A binder for this site on a GntR family transcriptional regulator from Alcaligenaceae faced a problem of mixed chemistry. The largely helical surface offered methionines, valines and alanines alongside acidic and basic side chains. Covering nonpolar atoms is generally favorable, but covering a charge costs it water that a partner must replace.

The target sequence was: MTQTLTPPDATPGTRPKRKLYEAVFEAIAVDILQGTLPTGSALPTDSALCTRFGVSRTVIREAIQHLSSVGLLDVRHGAGTYINGSRQWDLLDPQLLTMMGRTGTIGFVIDDLLDIRRMFEVEAATLAAKRATPDDIRALEALLVRMRDPATTEQEHVALNLEFHGLLVQASHNRILQGLREQLRGVLTVMMNARHRQADAEMRTVSTAMHQMILDSIRERRPDRAQAVMLAHIQGAERSLQHEPR

The starting minibinder was: MRELFRDPEFTEGMRYFVQLFSSFLKNHGTPQTKKDARTFVRLMRELYPGDPEMQKLVDKLEAEI

Backbone model:
């Protein structure tokens, strides 16, 4: 049975200013990630893809080049284009990671991503205790005030938690950590939106206490304590993600 | 009660955090962290009423407030 390809988004007004090749890229990436286009199979010809998506050959070739650049396709001169297995995927590419999160296929690398998140978040808190400026500390304090506000909704609290961790990376004053977090922003957002248990009142109580202890450790210039509290915080979040259906 | 709080690995992490919180208050307690601790103690007693190990740890934390 031949499975159908994901059509590009044709809904007017919902995705203005998107390039056509991005829509084709996403549609084919979804099919590869979900197994509709199986590993080792041949991609349909350029002509067939042009017909199916209603786009020019130039748009198809741009999409294929992008899919190849992230490791999803193997373009073989004179022999066609084939679907790569996951061993070939560029797991540091932010667009691929975002697509894996959106398609529910992130579980393949979720433990690896959690290891990396733990490493950079804990180090960011440690460095912030050494390097945070008074302005950094004031910004973190302002976020905690909002997190404690009874009017803050569960969805707002999730967003504030993400922002708090972003400010810690900023306050670390390590440009490499800042760049790494920015590269992972899309997948971190998808993971945070799936983490509905942190929005619960019980988890807000625990998380708020941990954020306060991290901030106090930064104020007191105690990197050892900032490290310990952040590690406990991240490990709790990891267990929540690892034990929930995705 | 939330299923996450029944997970054995998560519960072990919570026991560790109760101990960390106790140590934090003993060495550096601010008015805000003491308020947080009171709220947290109430929560841990509600979530883990049948866990004697947890309740002993929570008793120690409460004594630091």
């Amino acid at each position: 049975m031949t499975q159908t390809l994901t059509p590009p988004d044709a809904t007017p007004g919902t995705r203005p200013k998107r390039k056509l090749y991005e829509a084709v890229f996403e549609a084919i990436a979804v099919d590869i990630l979900q197994g509709t286009l199986p590993t080792g199979s041949a991609l349909p010809t350029d002509s067939a893809l042009c017909t199916r998506f209603g786009v020019s050959r130039t748009v198809i070739r741009e999409a294929i080049q992008h899919l190849s650049s992230v490791g999803l396709l193997d373009v073989r001169h004179g022999a066609g284009t084939y679907i790569n297995g996951s061993r070939q995927w560029d797991l540091l590419d932010p667009q691929l990671l975002t697509m894996m999160g959106r398609t529910g296929t992130i579980g393949f690398v979720i433990d690896d991503l959690l290891d990396i998140r733990r490493m950079f978040e804990v180090e960011a808190a440690t460095l912030a205790a050494k390097r945070a400026t008074p302005d950094d500390i004031r910004a973190l304090e302002a976020l905690l005030v909002r997190m404690r506000d009874p009017a803050t909704t569960e969805q707002e609290h999730v967003a504030l938690n993400l922002e708090f961790h972003g400010l810690l990376v900023q306050a670390s004053h390590n440009r490499i950590l800042q760049g790494l977090r920015e590269q992972l922003r899309g997948v971190l957002t998808v993971m945070m939106n799936a983490r509905h248990r942190q929005a619960d009142a019980e988890m807000r109580t625990v998380s708020t206490a941990m954020h306060q202890m991290i901030l106090d450790s930064i104020r007191e210039r105690r990197p050892d304590r900032a490290q310990a509290v952040m590690l406990a915080h991240i490990q709790g979040a990891e267990r929540s993600l690892q034990h929930e259906p995705r | 009660m939330r299923e996450l709080f029944r997970d054995p690995e998560f519960t072990e992490g919570m026991r560790y955090f109760v101990q960390l919180f106790s140590s934090f208050l003993k060495n550096h307690g601010t008015p805000q962290t003491k308020k947080d601790a009171r709220t947290f103690v109430r929560l841990m007693r509600e979530l883990y009423p049948g866990d004697p190990e947890m309740q002993k740890l929570v008793d120690k934390l409460e004594a630091e407030i």

All structures and binding effects described here were computed, and none was measured. The binder had 65 residues, so every residue numbered above that belongs to the target. Each round was compared with the baseline, the best design up to that point.

The first round tried F10L, which was predicted to bind far worse. In the binder's first helix, F10 had rested against the target's M203, G236 and R239. Glycine leaves room for a broad ring to approach the backbone, and leucine may have filled that space poorly, though the variant could not be placed reliably.

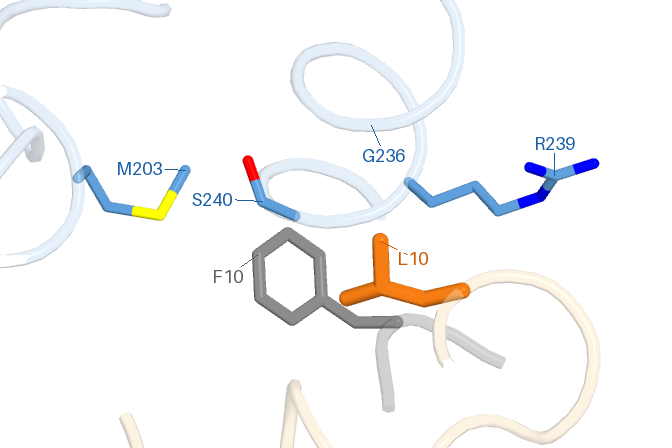
F10L is shown near M203, G236, R239 and S240, with the old side chain gray, the new one orange and target residues blue. The close-ups each come from a single predicted structure, whose polar contacts are dashed; only those that persist from model to model count as bonds in the text.

Round two paired L4F with D7T, and the modelled interaction got much weaker. In the binder's opening loop, L4 had contacted S240, while D7 only grazed H243. With no dependable structure for the variant, added bulk and lost charge both remained possible causes.

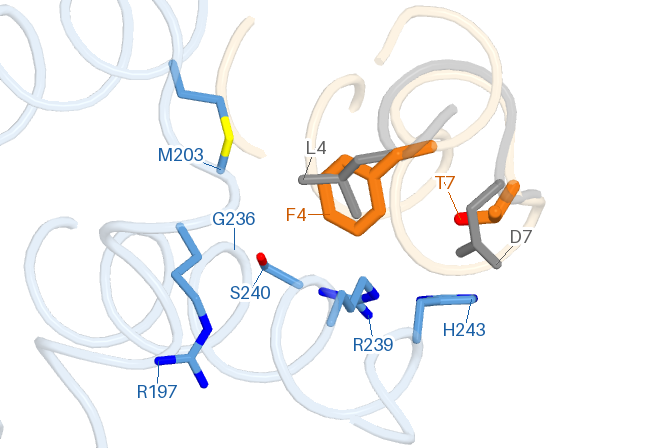
L4F and D7T are shown with target residues including M203, R239, S240 and H243.

F5K, in round three, was predicted to diminish binding. F5 had lain against E202 and M203. Lysine might seem a natural partner for the glutamate, but no clear binding arrangement emerged, suggesting that the ring's nonpolar cover was worth more than a possible charge pair.

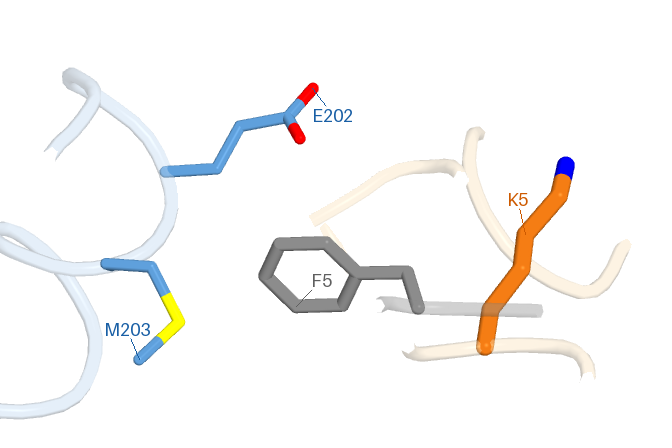
F5K is shown beside the target's E202 and M203.

Round four brought R2Y and T39Y, and predicted binding fell sharply. R2 had formed a salt bridge with E202, whereas T39, in the second helix, scarcely reached T205. Tyrosine could not keep that bridge and might have crowded position 39, but the variant's placement was too uncertain to tell.

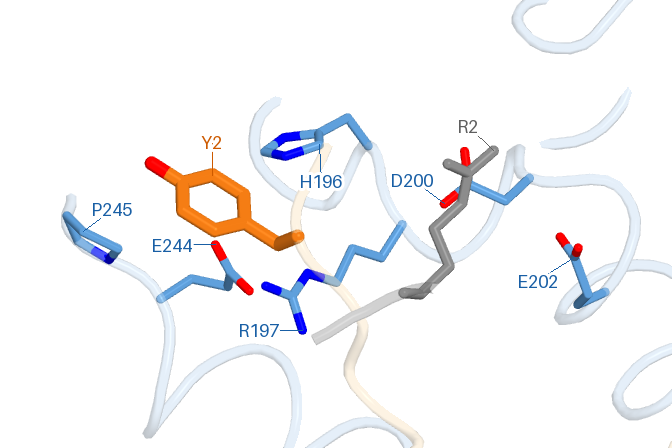
R2Y is laid onto the earlier design's pose, near target residues including R197, D200 and E202.

With H28S in round five, the modelled interaction got stronger. Histidine had simply leaned on E220, while serine formed a hydrogen bond with it. A small hydroxyl apparently suited this carboxylate better than the ring did, and H28S entered the baseline.

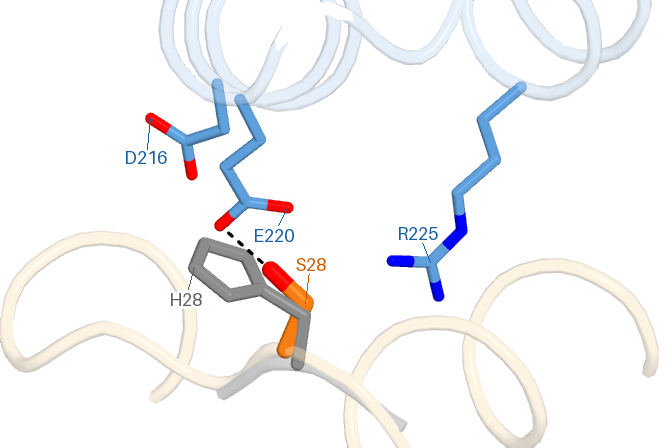
H28S is shown with the target's D216, E220 and R225.

Round six tested T33A, which left predicted binding about the same. The threonine's hydrogen bond to D216 gave way to a glancing contact. That bond may have been worth little more than the bonds to water it replaced. The baseline kept T33.

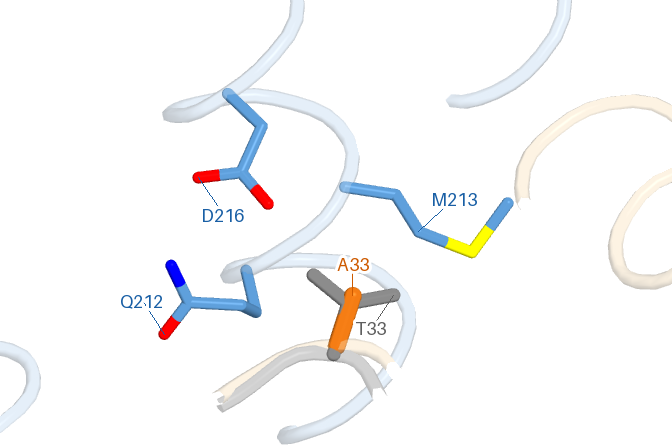
T33A is shown near the target's Q212, M213 and D216.

Round seven combined L4K, F5S and L43Y in a design predicted to bind far worse. L4 had touched M203, S240 and H243, F5 had covered E202 and M203, and L43 had met E202 and T205. Making all three more polar plausibly eroded the hydrophobic contact, although no trustworthy complex was available to confirm it.

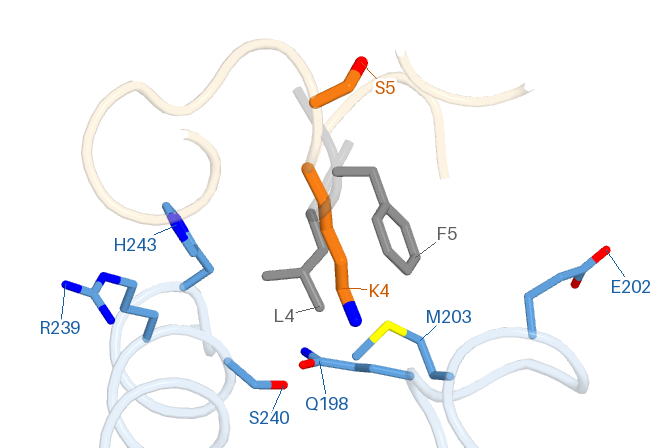
L4K and F5S are shown with target residues including E202, M203, S240 and H243.

In round eight, E9R and F10Y together weakened the modelled interaction. E9 had made a salt bridge with R239; arginine made a backbone hydrogen bond there but brought like charges close together. Y10 kept the contacts with G236 and R239 and lost M203. Either repulsion or poorer packing could have been responsible.

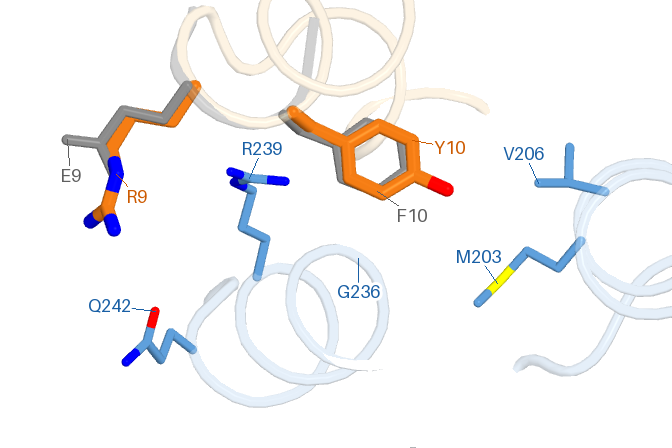
F10Y and E9R are shown with target residues including M203, G236 and R239.

F10Y returned with T30K in round nine, and the pair was predicted to diminish binding greatly. T30 had hydrogen-bonded to D216 from the loop between the helices. Losing that bond, or adding a hydroxyl to the ring near M203 and G236, might have contributed, but the variant found no convincing position on the target.

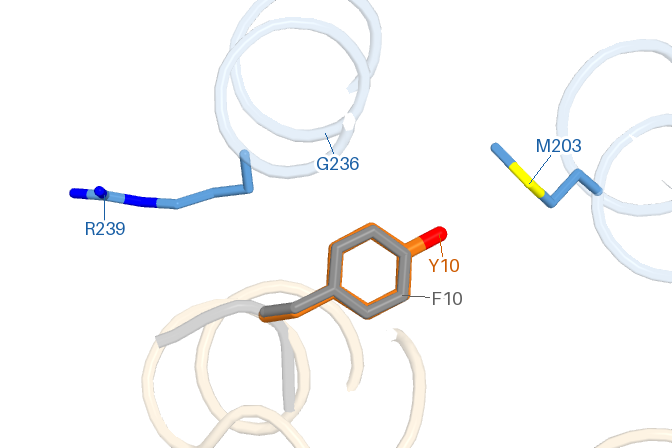
F10Y is shown beside the target's M203, G236 and R239.

Round ten introduced L4V, F17M and F21E, with essentially no change in predicted binding. V4 lost M203, while flexible M17 kept M210 and M213 and also reached V229 and A232. E21 gave up A209, stayed against M213 and formed a salt bridge with R225. Gains and losses, including several elsewhere, may have cancelled, and none of these mutations was kept.

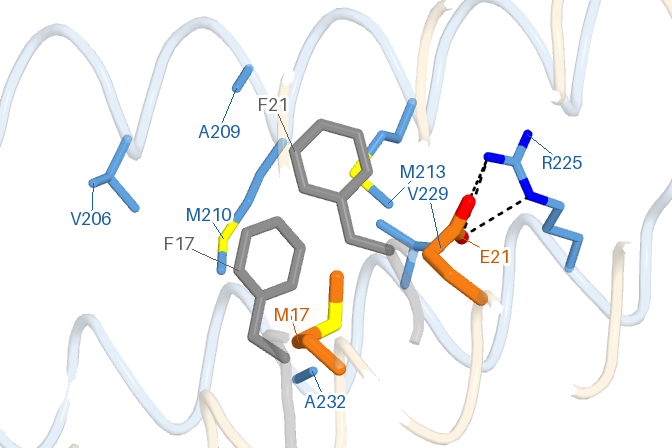
F17M and F21E are shown with target residues including M210, M213, R225 and V229.

L4I, F24Y and D36V, in round eleven, were predicted to boost binding. I4 traded M203 for R239. Y24 preserved the ring's contacts with M213, D216 and R225 while adding hydrogen bonds to D216 and E220. V36 sacrificed a salt bridge with R148 but nestled against T208, A209 and Q212. A hydroxyl among acids and a nonpolar group near alanine both made chemical sense, though their shares were unresolved. All three mutations joined the baseline.

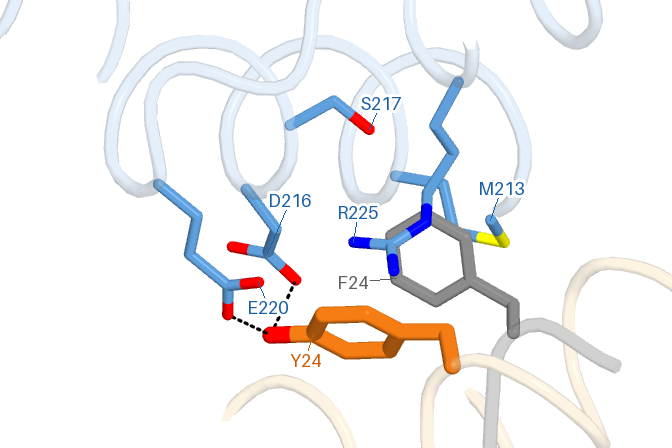
F24Y is shown with target residues including M213, D216, E220 and R225.

Round twelve's Y16T, L20I and T33A gave a design predicted to bind worse. T16 no longer reached A228, I20 retained A228 and V229 and added R225, and A33 only brushed Q212 and D216. Elsewhere, Y24 lost its hydrogen bond to E220. Since T33A alone had been neutral on an earlier baseline, the first-helix mutations were the likelier causes.

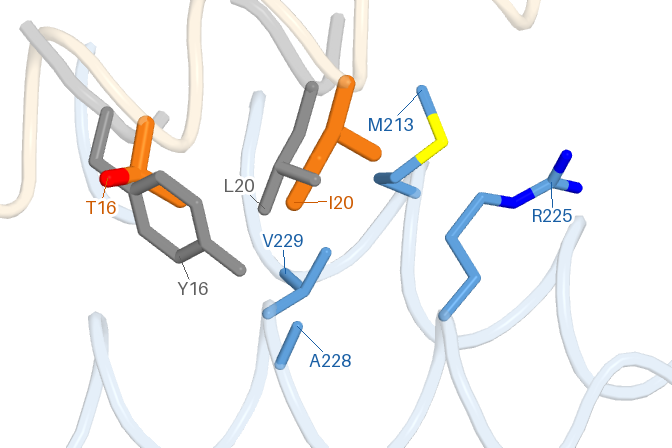
L20I and Y16T are shown with the target's M213, R225, A228 and V229.

Round thirteen paired G13I with F21Y, and the modelled interaction grew stronger. G13 had made no lasting contact, whereas isoleucine reached A232 and Q235. Y21 held M213 and regained A209. The added packing, and perhaps a steadier helix without glycine, seemed to outweigh Y24's loss of contact with E220. Both mutations were carried forward.

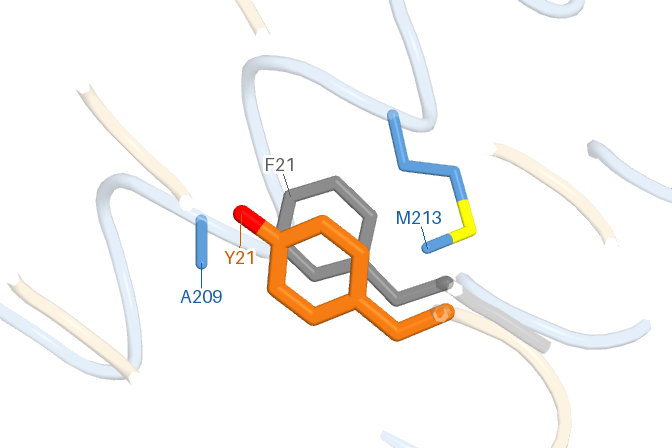
F21Y is shown beside the target's A209 and M213.

L20A, tested alone in round fourteen, was predicted to bind worse. Leucine had spanned M213, A228 and V229, but alanine hardly reached even M213. The shorter side chain probably left this nonpolar patch underfilled.

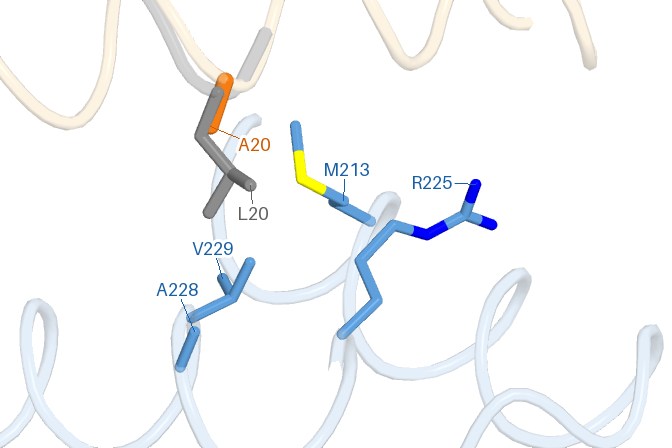
L20A is shown with the target's M213, R225, A228 and V229.

After I4V, F17R and F40M in round fifteen, the modelled interaction was far weaker. I4 had lain along R239, S240 and H243, F17 among A209, M210, M213 and V229, and F40 against V206 and A209. Burying arginine in such oily surroundings was a plausible cause, but the mutations were not separated and the variant's binding geometry was unresolved.

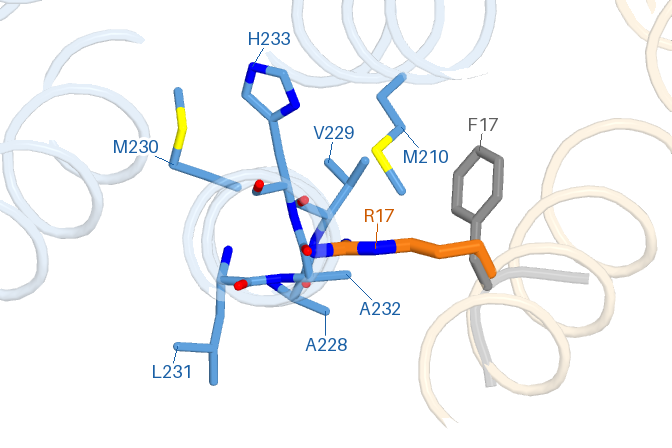
F17R is laid onto the earlier design's pose, near target residues including M210, V229 and A232.

Round sixteen restored two starting residues through I4L and Y24F, which was predicted to diminish binding. L4 touched the same target residues as I4. F24 still lay against M213, D216 and R225 but could not hydrogen-bond to D216. This pointed to the tyrosine hydroxyl, without excluding an effect of shape at position 4.

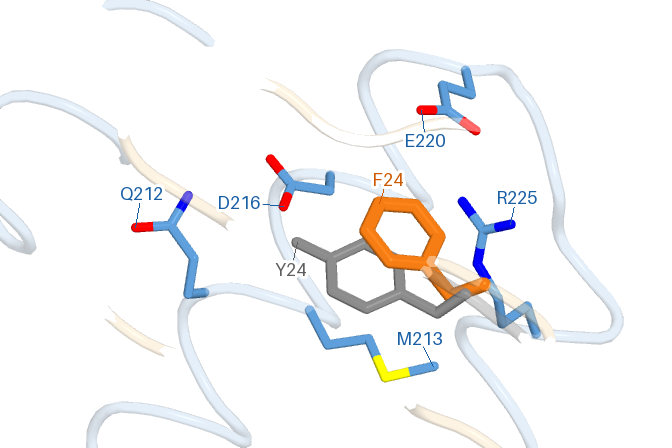
Y24F is shown with target residues including M213, D216, E220 and R225.

Round seventeen combined F17I, L20E and S28M, and the design was predicted to bind much worse. I17 lost A209 and V229, and E20 kept only a faint contact with M213. M28 touched D216 and R219 in place of serine's hydrogen bonds to E220 and R225. Nonpolar and polar contacts thus suffered together, which may explain the size of the drop.

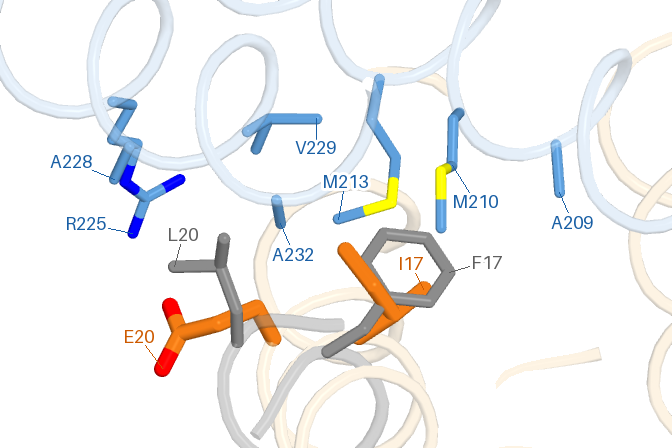
F17I and L20E are shown with target residues including A209, M213, A228 and V229.

The best design overall came from round thirteen and carried L4I, G13I, F21Y, F24Y, H28S and D36V. It was predicted to bind far better than the start, with a confidently modelled interface.

Its sequence was: MREIFRDPEFTEIMRYFVQLYSSYLKNSGTPQTKKVARTFVRLMRELYPGDPEMQKLVDKLEAEI

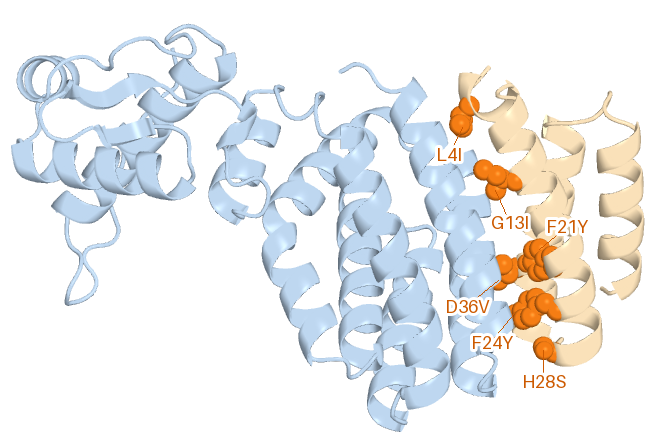
The final complex is shown with the target pale blue, the binder pale orange and side chains that differ from the start as orange spheres.

For this target, the predictions favored a substantial hydrophobic face on the binder's first helix: F10 over M203 and G236, F17 among the methionines, and L20 across M213, A228 and V229. F5 extended that cover from the loop, and V36, F40 and L43 did so from the second helix. Single mutations supported F5, F10 and L20 most directly, while I4, I13, Y21 and V36 were favored only in combinations. Near D216, E220 and R225, the predictions preferred hydroxyl groups, namely serine at 28 and probably tyrosine at 24, while acidic D7 and E9 complemented R239.

The predictions argued against shrinking positions 10 or 20 and against lysine at 5. Less directly, they disfavored arginine at 9 or 17 and glutamate at 20. Charge was not always penalized, since a design with E21 paired to R225 held level, but the favored pattern was nonpolar bulk over the methionines and small residues, with polar partners for the charges around them.